Researcher: A histidine, set in a helix beside a methionine, marks our site on PriL, the DNA primase large subunit of Thermoplasma acidophilum.

Target: MILPDRKQILDRELIRRIADTTISGSGHSDGLSEYASIRKAAFAFVESAVLGDQAYSPIENAELAFIVWILAALDENIITARTIIKARDTVEKQLRLVEHYEDLEEFGSRLGIEISVFGEQIGKDHLYRIGVADFATYASRVTGSKYRLSNQIVREGYVYVDEDVMAKVLREAFVSFMFDTLDQIRKEDAIETIKSVLDDLEKIRESYRKAHNVRMIAGKGDASMFPPCMKEIIKNLESGVNVSHMGRLALASFLHKAGYSEDEIVPYFRNAPDFDENITRYQIKHISGEISGTEYTPPKCETMRSNHLCYMDDDPLCHREWMKHPLTYYEVKRRNRKIR

Starting nanobody: QLQLQESGPGLVKPSETLSLTCTVSGGSISEGGYYWGWIRQPPGKGLEWIGHIYYSGRTYYNPSLKNRVTISVDTSKNQFSLKLSSVTAADTAVYYCARETYLGSFDYRGQGTLVTVSS

Here is the predicted structure of the unmutated complex.
């Protein structure tokens, strides 16, 4: 299990030793062979995140430490985000598999979170207790009504939660830990420290470029006619900014209804930090009704607004009283162009 | 509740530097896991991401604007700022400051401020 250790991650001499290790040809296991294995696993983890591989990839503290220095040396926002999301998901899975609750308390303590395993006093499923301030900070980052403070059992400054809520809170705290720790490493220092493996860094950049080389917006209905909400989602995806599940559903269903094929829709998502082509294609098939039998429509404007996806601002068409749906916007724009 | 407010001149002359400040209240910009960003909307166009900053000072910029943009942060004042150099009429827009989650969503945004580039 990963037990976060900022001191170990920031140990520049340990990182240099891992980077500089040569592979033994003898097959004998020693500290040098272990460091080569750690380095190989760290690079494999980053590459799998870049390629959108969702397979569970167990890593230990030493691999995590080297991954952070790889990310610092690369200094690529999209690669960083994808790798940290993959690490977050790895940690969440490990947290759900922990057999000893002392390890959960140690994990929380290393992240500065007051969490304890608590005997059954409030239903059998609520074995965990988190300080209200920590819950409020990190649960706010998790989508869903289950994770809102108003839906929790709160007593005497503590929130009483089940395993699912506990794991989600701790994983979000782990994300903050990763960004804060990464931020303490200057790019120049990272490059110098792992300079013996800079060729392997360039292989990561190459893999990213090949997999995501094209920010292809295949405009069949002319993307200039898209509503501002869809244009903003597209711009965020192109910039490597992560887009919420609702935003991705909205865009995919909009493009499908606008007449875009699966092959034309997939490129819109390739720059997303957590992109997985197989999952994306499955989700598009589900939205189209190919798998589910139920074709999805994009959310209406009211739902887009409530999910913070509406960017109507001063757009004259968006402000018309009858304009209530992104597809209506698109149809009006298309009809007006064809008439001219 | 977290609130963001843009401030700065509404009129900037061509070739000069546009300068805006965002003041954050009801929360701290030193909270890990968030980026503090600037977005704009030119007349008749969609929102354009300008860039963002982590509270430590690490910045990320839209490649199309990278050479003209500087984003900075002052954690002691709970503020962050935008400077856009060598402006032209094309930089006339409503400018928004925003909090960006690590997943790329904007969960809080200011009301926006119109900046006009004109002689």

Modeller: All structures and binding effects here are computed estimates awaiting experimental confirmation. Numbering runs sequentially along each chain, and substitutions are always in the binder.

Researcher: How does round one, E31S, K66E and T101I, rank against the start?

Modeller: Level, and equally poor in prediction. Neither design settles into a credible binding position, so the start remains the incumbent.

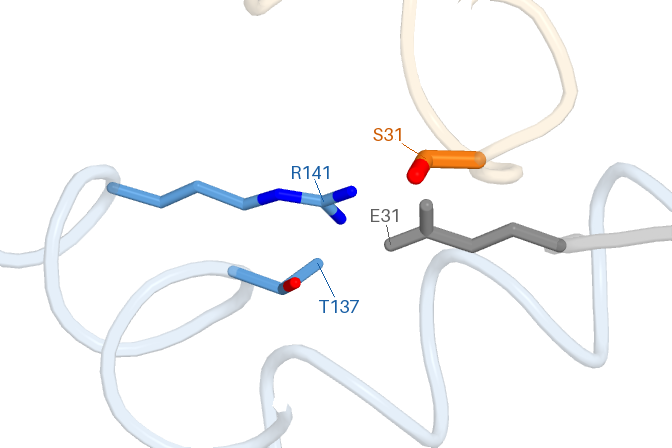
E31S near target Thr137 and Arg141, with the old side chain gray, the new orange and target residues blue. Each close-up shows one of several predicted models, with close polar atoms joined by dashes; the text counts only contacts that most of the models share.

Researcher: Tell me plainly whether E31S, R58Y and K66E help or harm.

Modeller: Neither, by prediction. With an aromatic ring replacing a CDR2 charge, placement stays uncertain.

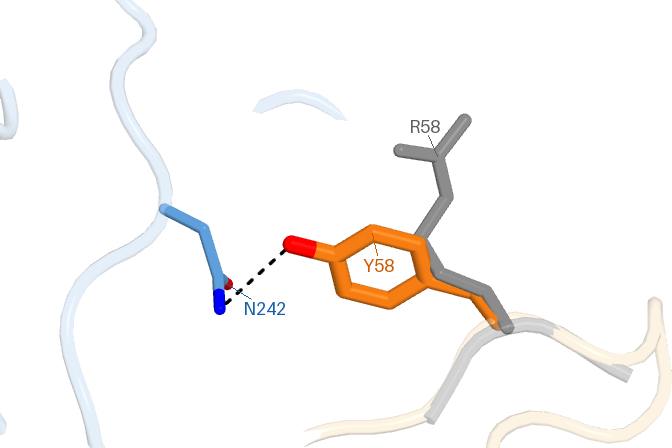
R58Y with target Asn242, the old binder overlaid on the new pose.

Researcher: Will E31S, G33S and K66E bind worse?

Modeller: No, about as poorly, the model suggests. These CDR1 serines yield no reliable pose either.

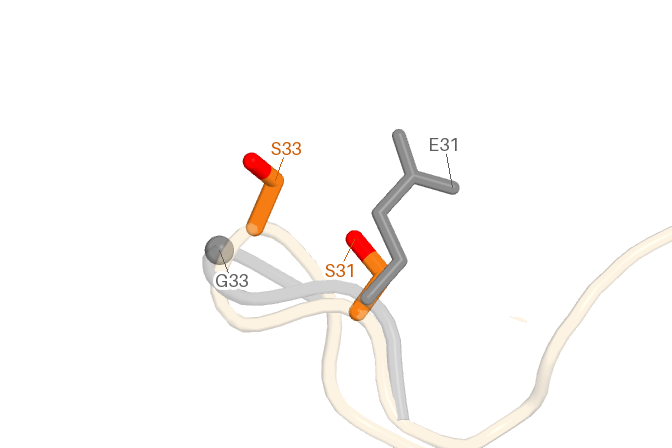
E31S and G33S, overlaid, with no target residue close enough to draw.

Researcher: With E31S, K66E and G104S, should we expect improvement?

Modeller: Yes, a large predicted gain, making this the incumbent. A pose emerges, though contacts hardly explain it: framework Glu66 grazes target Asn336, and neither serine holds a contact. Earlier rounds share the other substitutions, so G104S may matter, perhaps by restricting CDR3's flexibility.

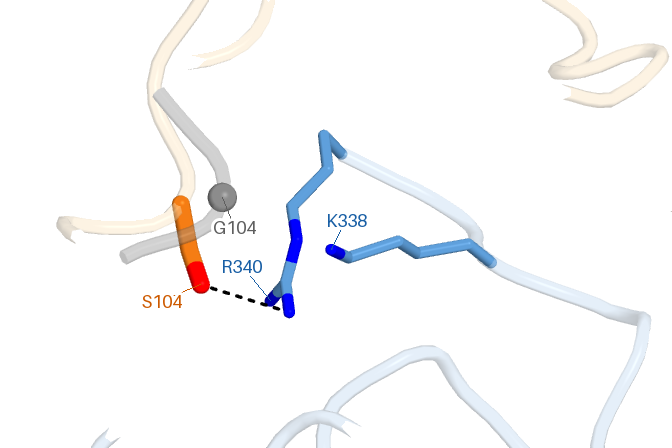
G104S, overlaid, with target Lys338 and Arg340.

Researcher: Where do H52Y and S104G rank?

Modeller: Far below the incumbent in predicted binding. Neither original residue steadily touches the target, yet the pose dissolves, possibly through altered loop shape.

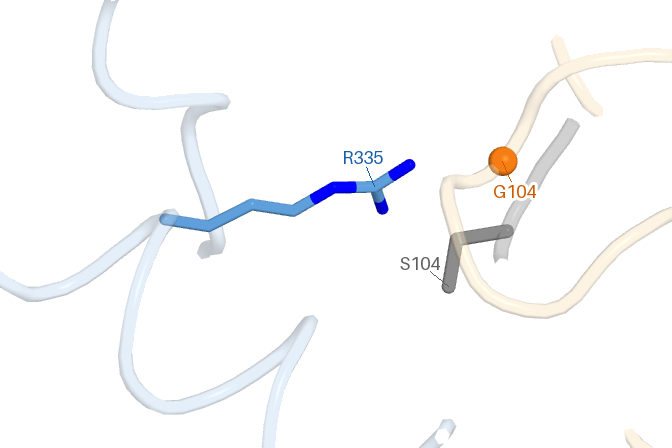
S104G, overlaid, with target Arg335.

Researcher: Do L103F and S104G help or harm?

Modeller: They harm predicted binding greatly. CDR3 Leu103 rests against target Ile85, whereas the variant has no dependable placement. Either the bulkier ring or the glycine could be responsible.

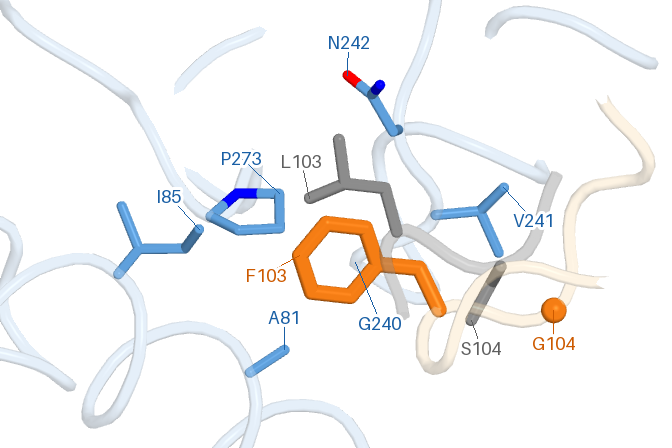
L103F and S104G, overlaid, with target residues including Ala81, Ile85 and Val241.

Researcher: Will Y34Q, Y60N and L103S bind worse?

Modeller: No, about equally in prediction, and the incumbent stays. Binder position 34 loosens against target Arg141, position 60 loses its faint touch on Asp75 and Asn77, and position 103 leaves Ile85 to skim Glu295 through Thr297. The different pose may offset these losses.

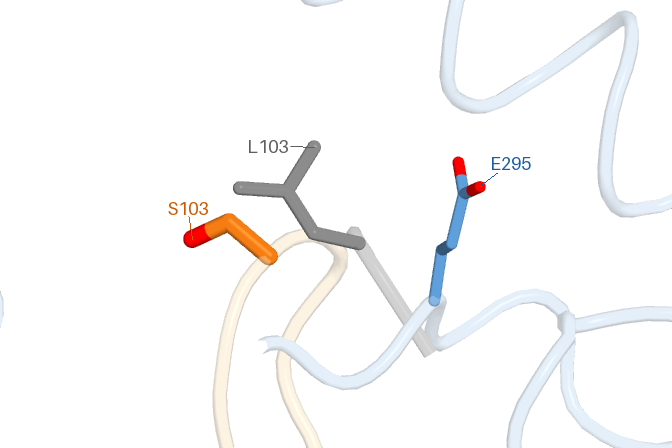
L103S, overlaid, with target Glu295.

Researcher: Should Y55H with S104G improve things?

Modeller: No, expect no meaningful change, so neither is kept. CDR2 His55 hydrogen-bonds to target Asp180 just as tyrosine does. In a different pose, the binder's Gly104 backbone bonds to target Arg320, so serine there is not indispensable.

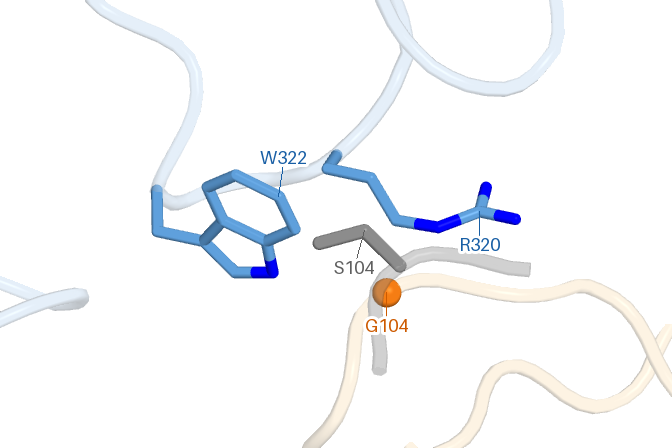
S104G, overlaid, with target Arg320 and Trp322.

Researcher: How do Y60R, S104G and S105H compare with the incumbent?

Modeller: Above it in prediction, and they carry forward. Where tyrosine only brushes the target, CDR2 Arg60 forms a salt bridge with its Asp75 and a hydrogen bond to its Asn77. Binder positions 104 and 105 still lack steady contacts. Charge pairing is a plausible cause, but the substitutions arrive together and the pose changes.

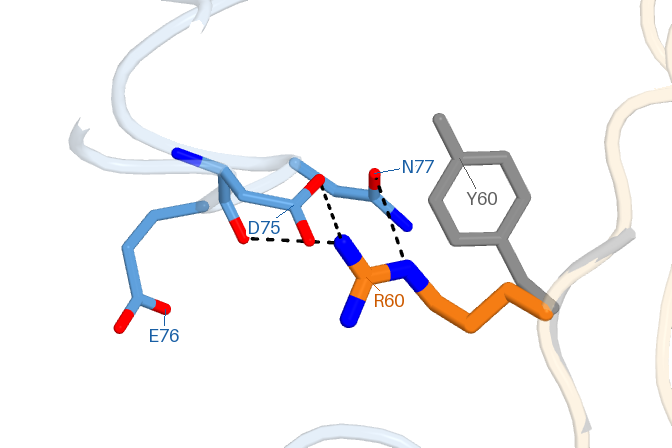
Y60R, overlaid, with target Asp75, Glu76 and Asn77.

Researcher: Plainly, do R58Q, E100Y, D107K and Y108F help or harm?

Modeller: They harm it severely in the model, leaving no trustworthy pose. The incumbent's Arg58 forms a salt bridge with target Asp183 and bonds to the backbone there and at Ile185, despite the target's positive Arg186 nearby. Neutral glutamine cannot keep that bridge. The replaced CDR3 residues lack stable contacts but might support the loop.

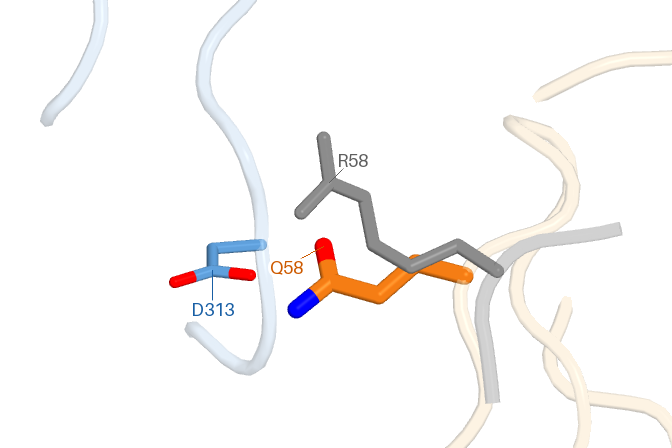
R58Q, overlaid, with target Asp313.

Researcher: Will Y55H, N62K and H105Y bind worse?

Modeller: Yes, worse, as modelled. Unlike histidine, the binder's Tyr105 lies along target Arg270 through Phe275, making backbone hydrogen bonds in a different pose. Binder His55 keeps the bond to target Asp180 but loses the packing, and framework position 62 stays unengaged. New contacts alone evidently guarantee nothing.

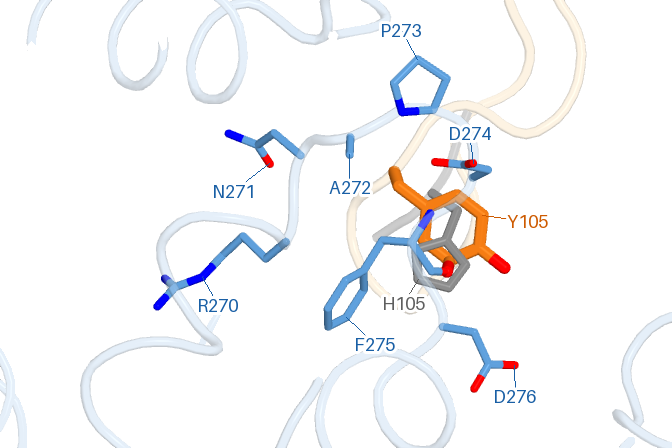
H105Y, overlaid, with target Arg270 through Asp276.

Researcher: If we introduce Y55H, N62E, H105W and Y108H, should the binder improve?

Modeller: Yes, improvement is expected, giving a new incumbent. CDR3 Trp105 nestles against target Arg248, Leu249, Ala252, Gln283 and Ile287, where its broad ring plausibly suits the nonpolar parts of the helices. Binder His55 retains the bond to target Asp180, while Glu62 and His108 make no lasting contact.

The pose also shifts: framework Ile39 and Leu47 meet target Ile279, Gln41 bonds to target Asn278, and Leu103 leaves target Ile85. Tryptophan therefore cannot take sole credit.

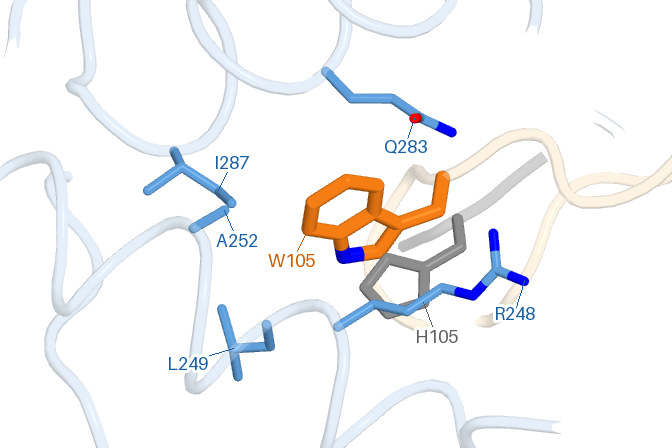
H105W, overlaid, with target Arg248, Leu249, Ala252, Gln283 and Ile287.

Researcher: Where should E62N with L103M be ranked?

Modeller: Above the incumbent in prediction, replacing it. Like leucine, binder Met103 sits against target Ala81, His245 and Leu249, with a backbone bond to Tyr296. Binder position 62 remains out of contact. The contacts leave the gain unexplained; methionine's flexibility or the removed charge might contribute.

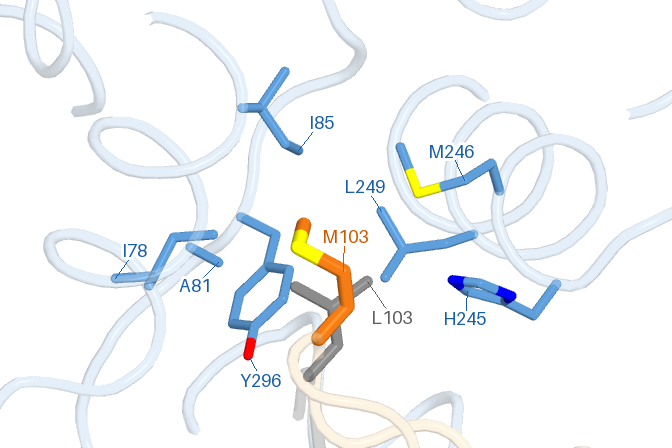
L103M among target residues including Ala81, His245, Leu249 and Tyr296.

Researcher: Do Y35V, W105K and F106N help or harm?

Modeller: They do great predicted harm, and no convincing pose survives. In the incumbent, Trp105 covers its helical patch, Phe106 leans on target Tyr282, and both hydrogen-bond to target Gln283. Polar replacements probably forfeit that packing, although losing CDR1 Tyr35, which grazes target Phe179, may also count.

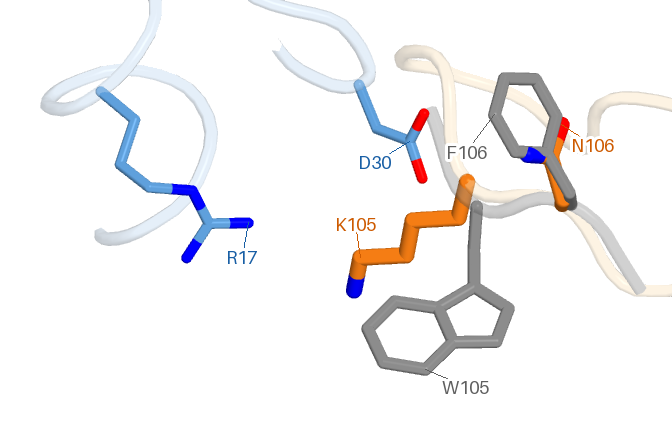
W105K and F106N, overlaid, with target Arg17 and Asp30.

Researcher: Will G104S with H108S bind worse?

Modeller: No, about equally by prediction, so the incumbent stands. Binder Ser104 presses on target His286 more than glycine does, but Met103 loses its backbone bond to target Tyr296, perhaps an even trade. Binder position 108 stays unengaged.

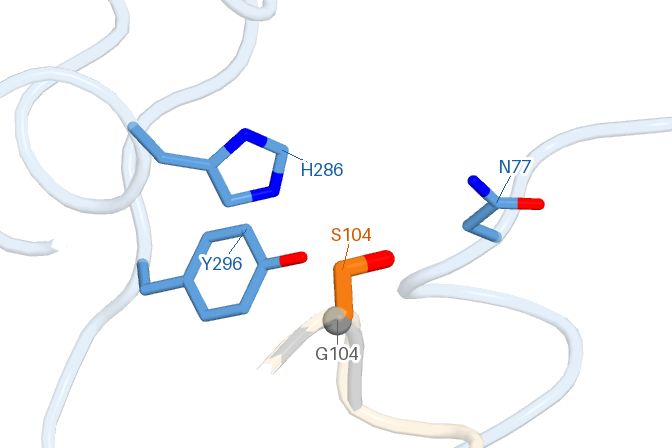
G104S with target Asn77, His286 and Tyr296.

Researcher: Should we expect improvement from N62E, M103L and H108S?

Modeller: No, expect a decline. Binder Leu103 exchanges packing on target His245 for Ile78 and Tyr296, adding a backbone bond to His286. Meanwhile, binder Trp49 loses target Tyr282, and binder Tyr102 loses target Ile85 and Val175. Those losses may outweigh the gains, though the noncontacting substitutions at 62 and 108 could contribute.

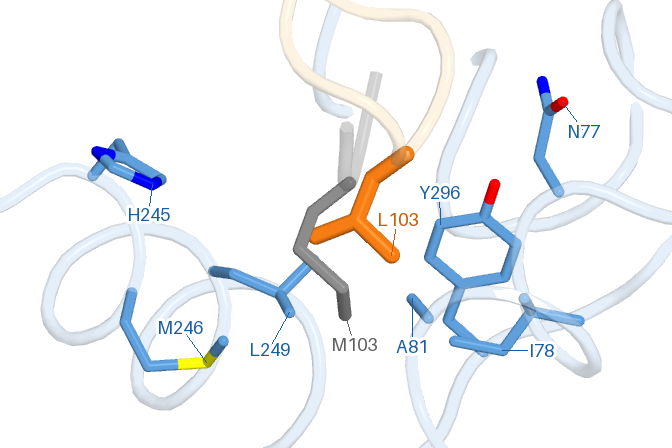
M103L among target residues including Ile78, Ala81, Leu249 and Tyr296.

Researcher: How do Y35H and H108P rank?

Modeller: Far below the incumbent in predicted binding. Binder position 35 loses its light touch on target Phe179, and Pro108 just reaches target Asp274. Binder Tyr34 and Arg99 gain bonds to target His245, but Tyr54 loses packing on target Phe179 and its bond to Asp180's backbone, while Trp49 leaves target Tyr282. Proline may distort CDR3, though its effect is not isolated.

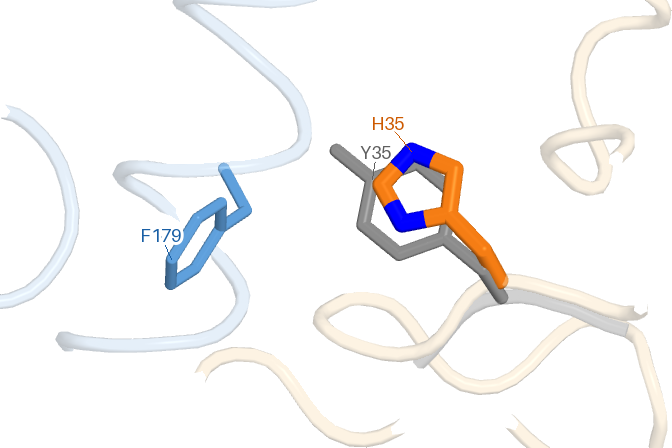
Y35H with target Phe179.

Researcher: Which design is best overall?

Modeller: Round thirteen's, predicted to bind far better than the start, with a confidently modelled interface. It carries E31S, Y55H, Y60R, K66E, L103M, S105W and Y108H.

Final design: QLQLQESGPGLVKPSETLSLTCTVSGGSISSGGYYWGWIRQPPGKGLEWIGHIYHSGRTRYNPSLENRVTISVDTSKNQFSLKLSSVTAADTAVYYCARETYMGWFDHRGQGTLVTVSS

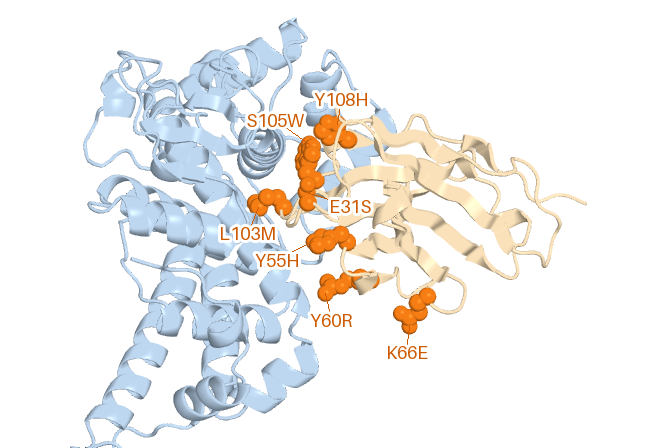
The final complex, target pale blue and binder pale orange, with side chains differing from the start as orange spheres.

Researcher: What does this target want from a binder?

Modeller: The predictions favor large, mostly nonpolar CDR3 side chains: Tyr102 against target Ile85 and Phe179, Met103 and Trp105 around target His245 and Leu249, and Phe106 on target Tyr282. Framework Ile39, Leu47 and Trp49 extend that surface over target Ile279 and Tyr282.

For the target's aspartates, they favor hydrogen-bond donors at binder positions 54 to 56, facing Asp180 and Asp183, and arginines at 58, 60 and 109, pairing with Asp183, Asp75 and Asp276 respectively.

They disfavor combinations that neutralize binder Arg58, put lysine and asparagine at 105 and 106, or replace Tyr35 alongside proline at 108. Every round changes several residues, so these warnings apply most firmly to the combinations.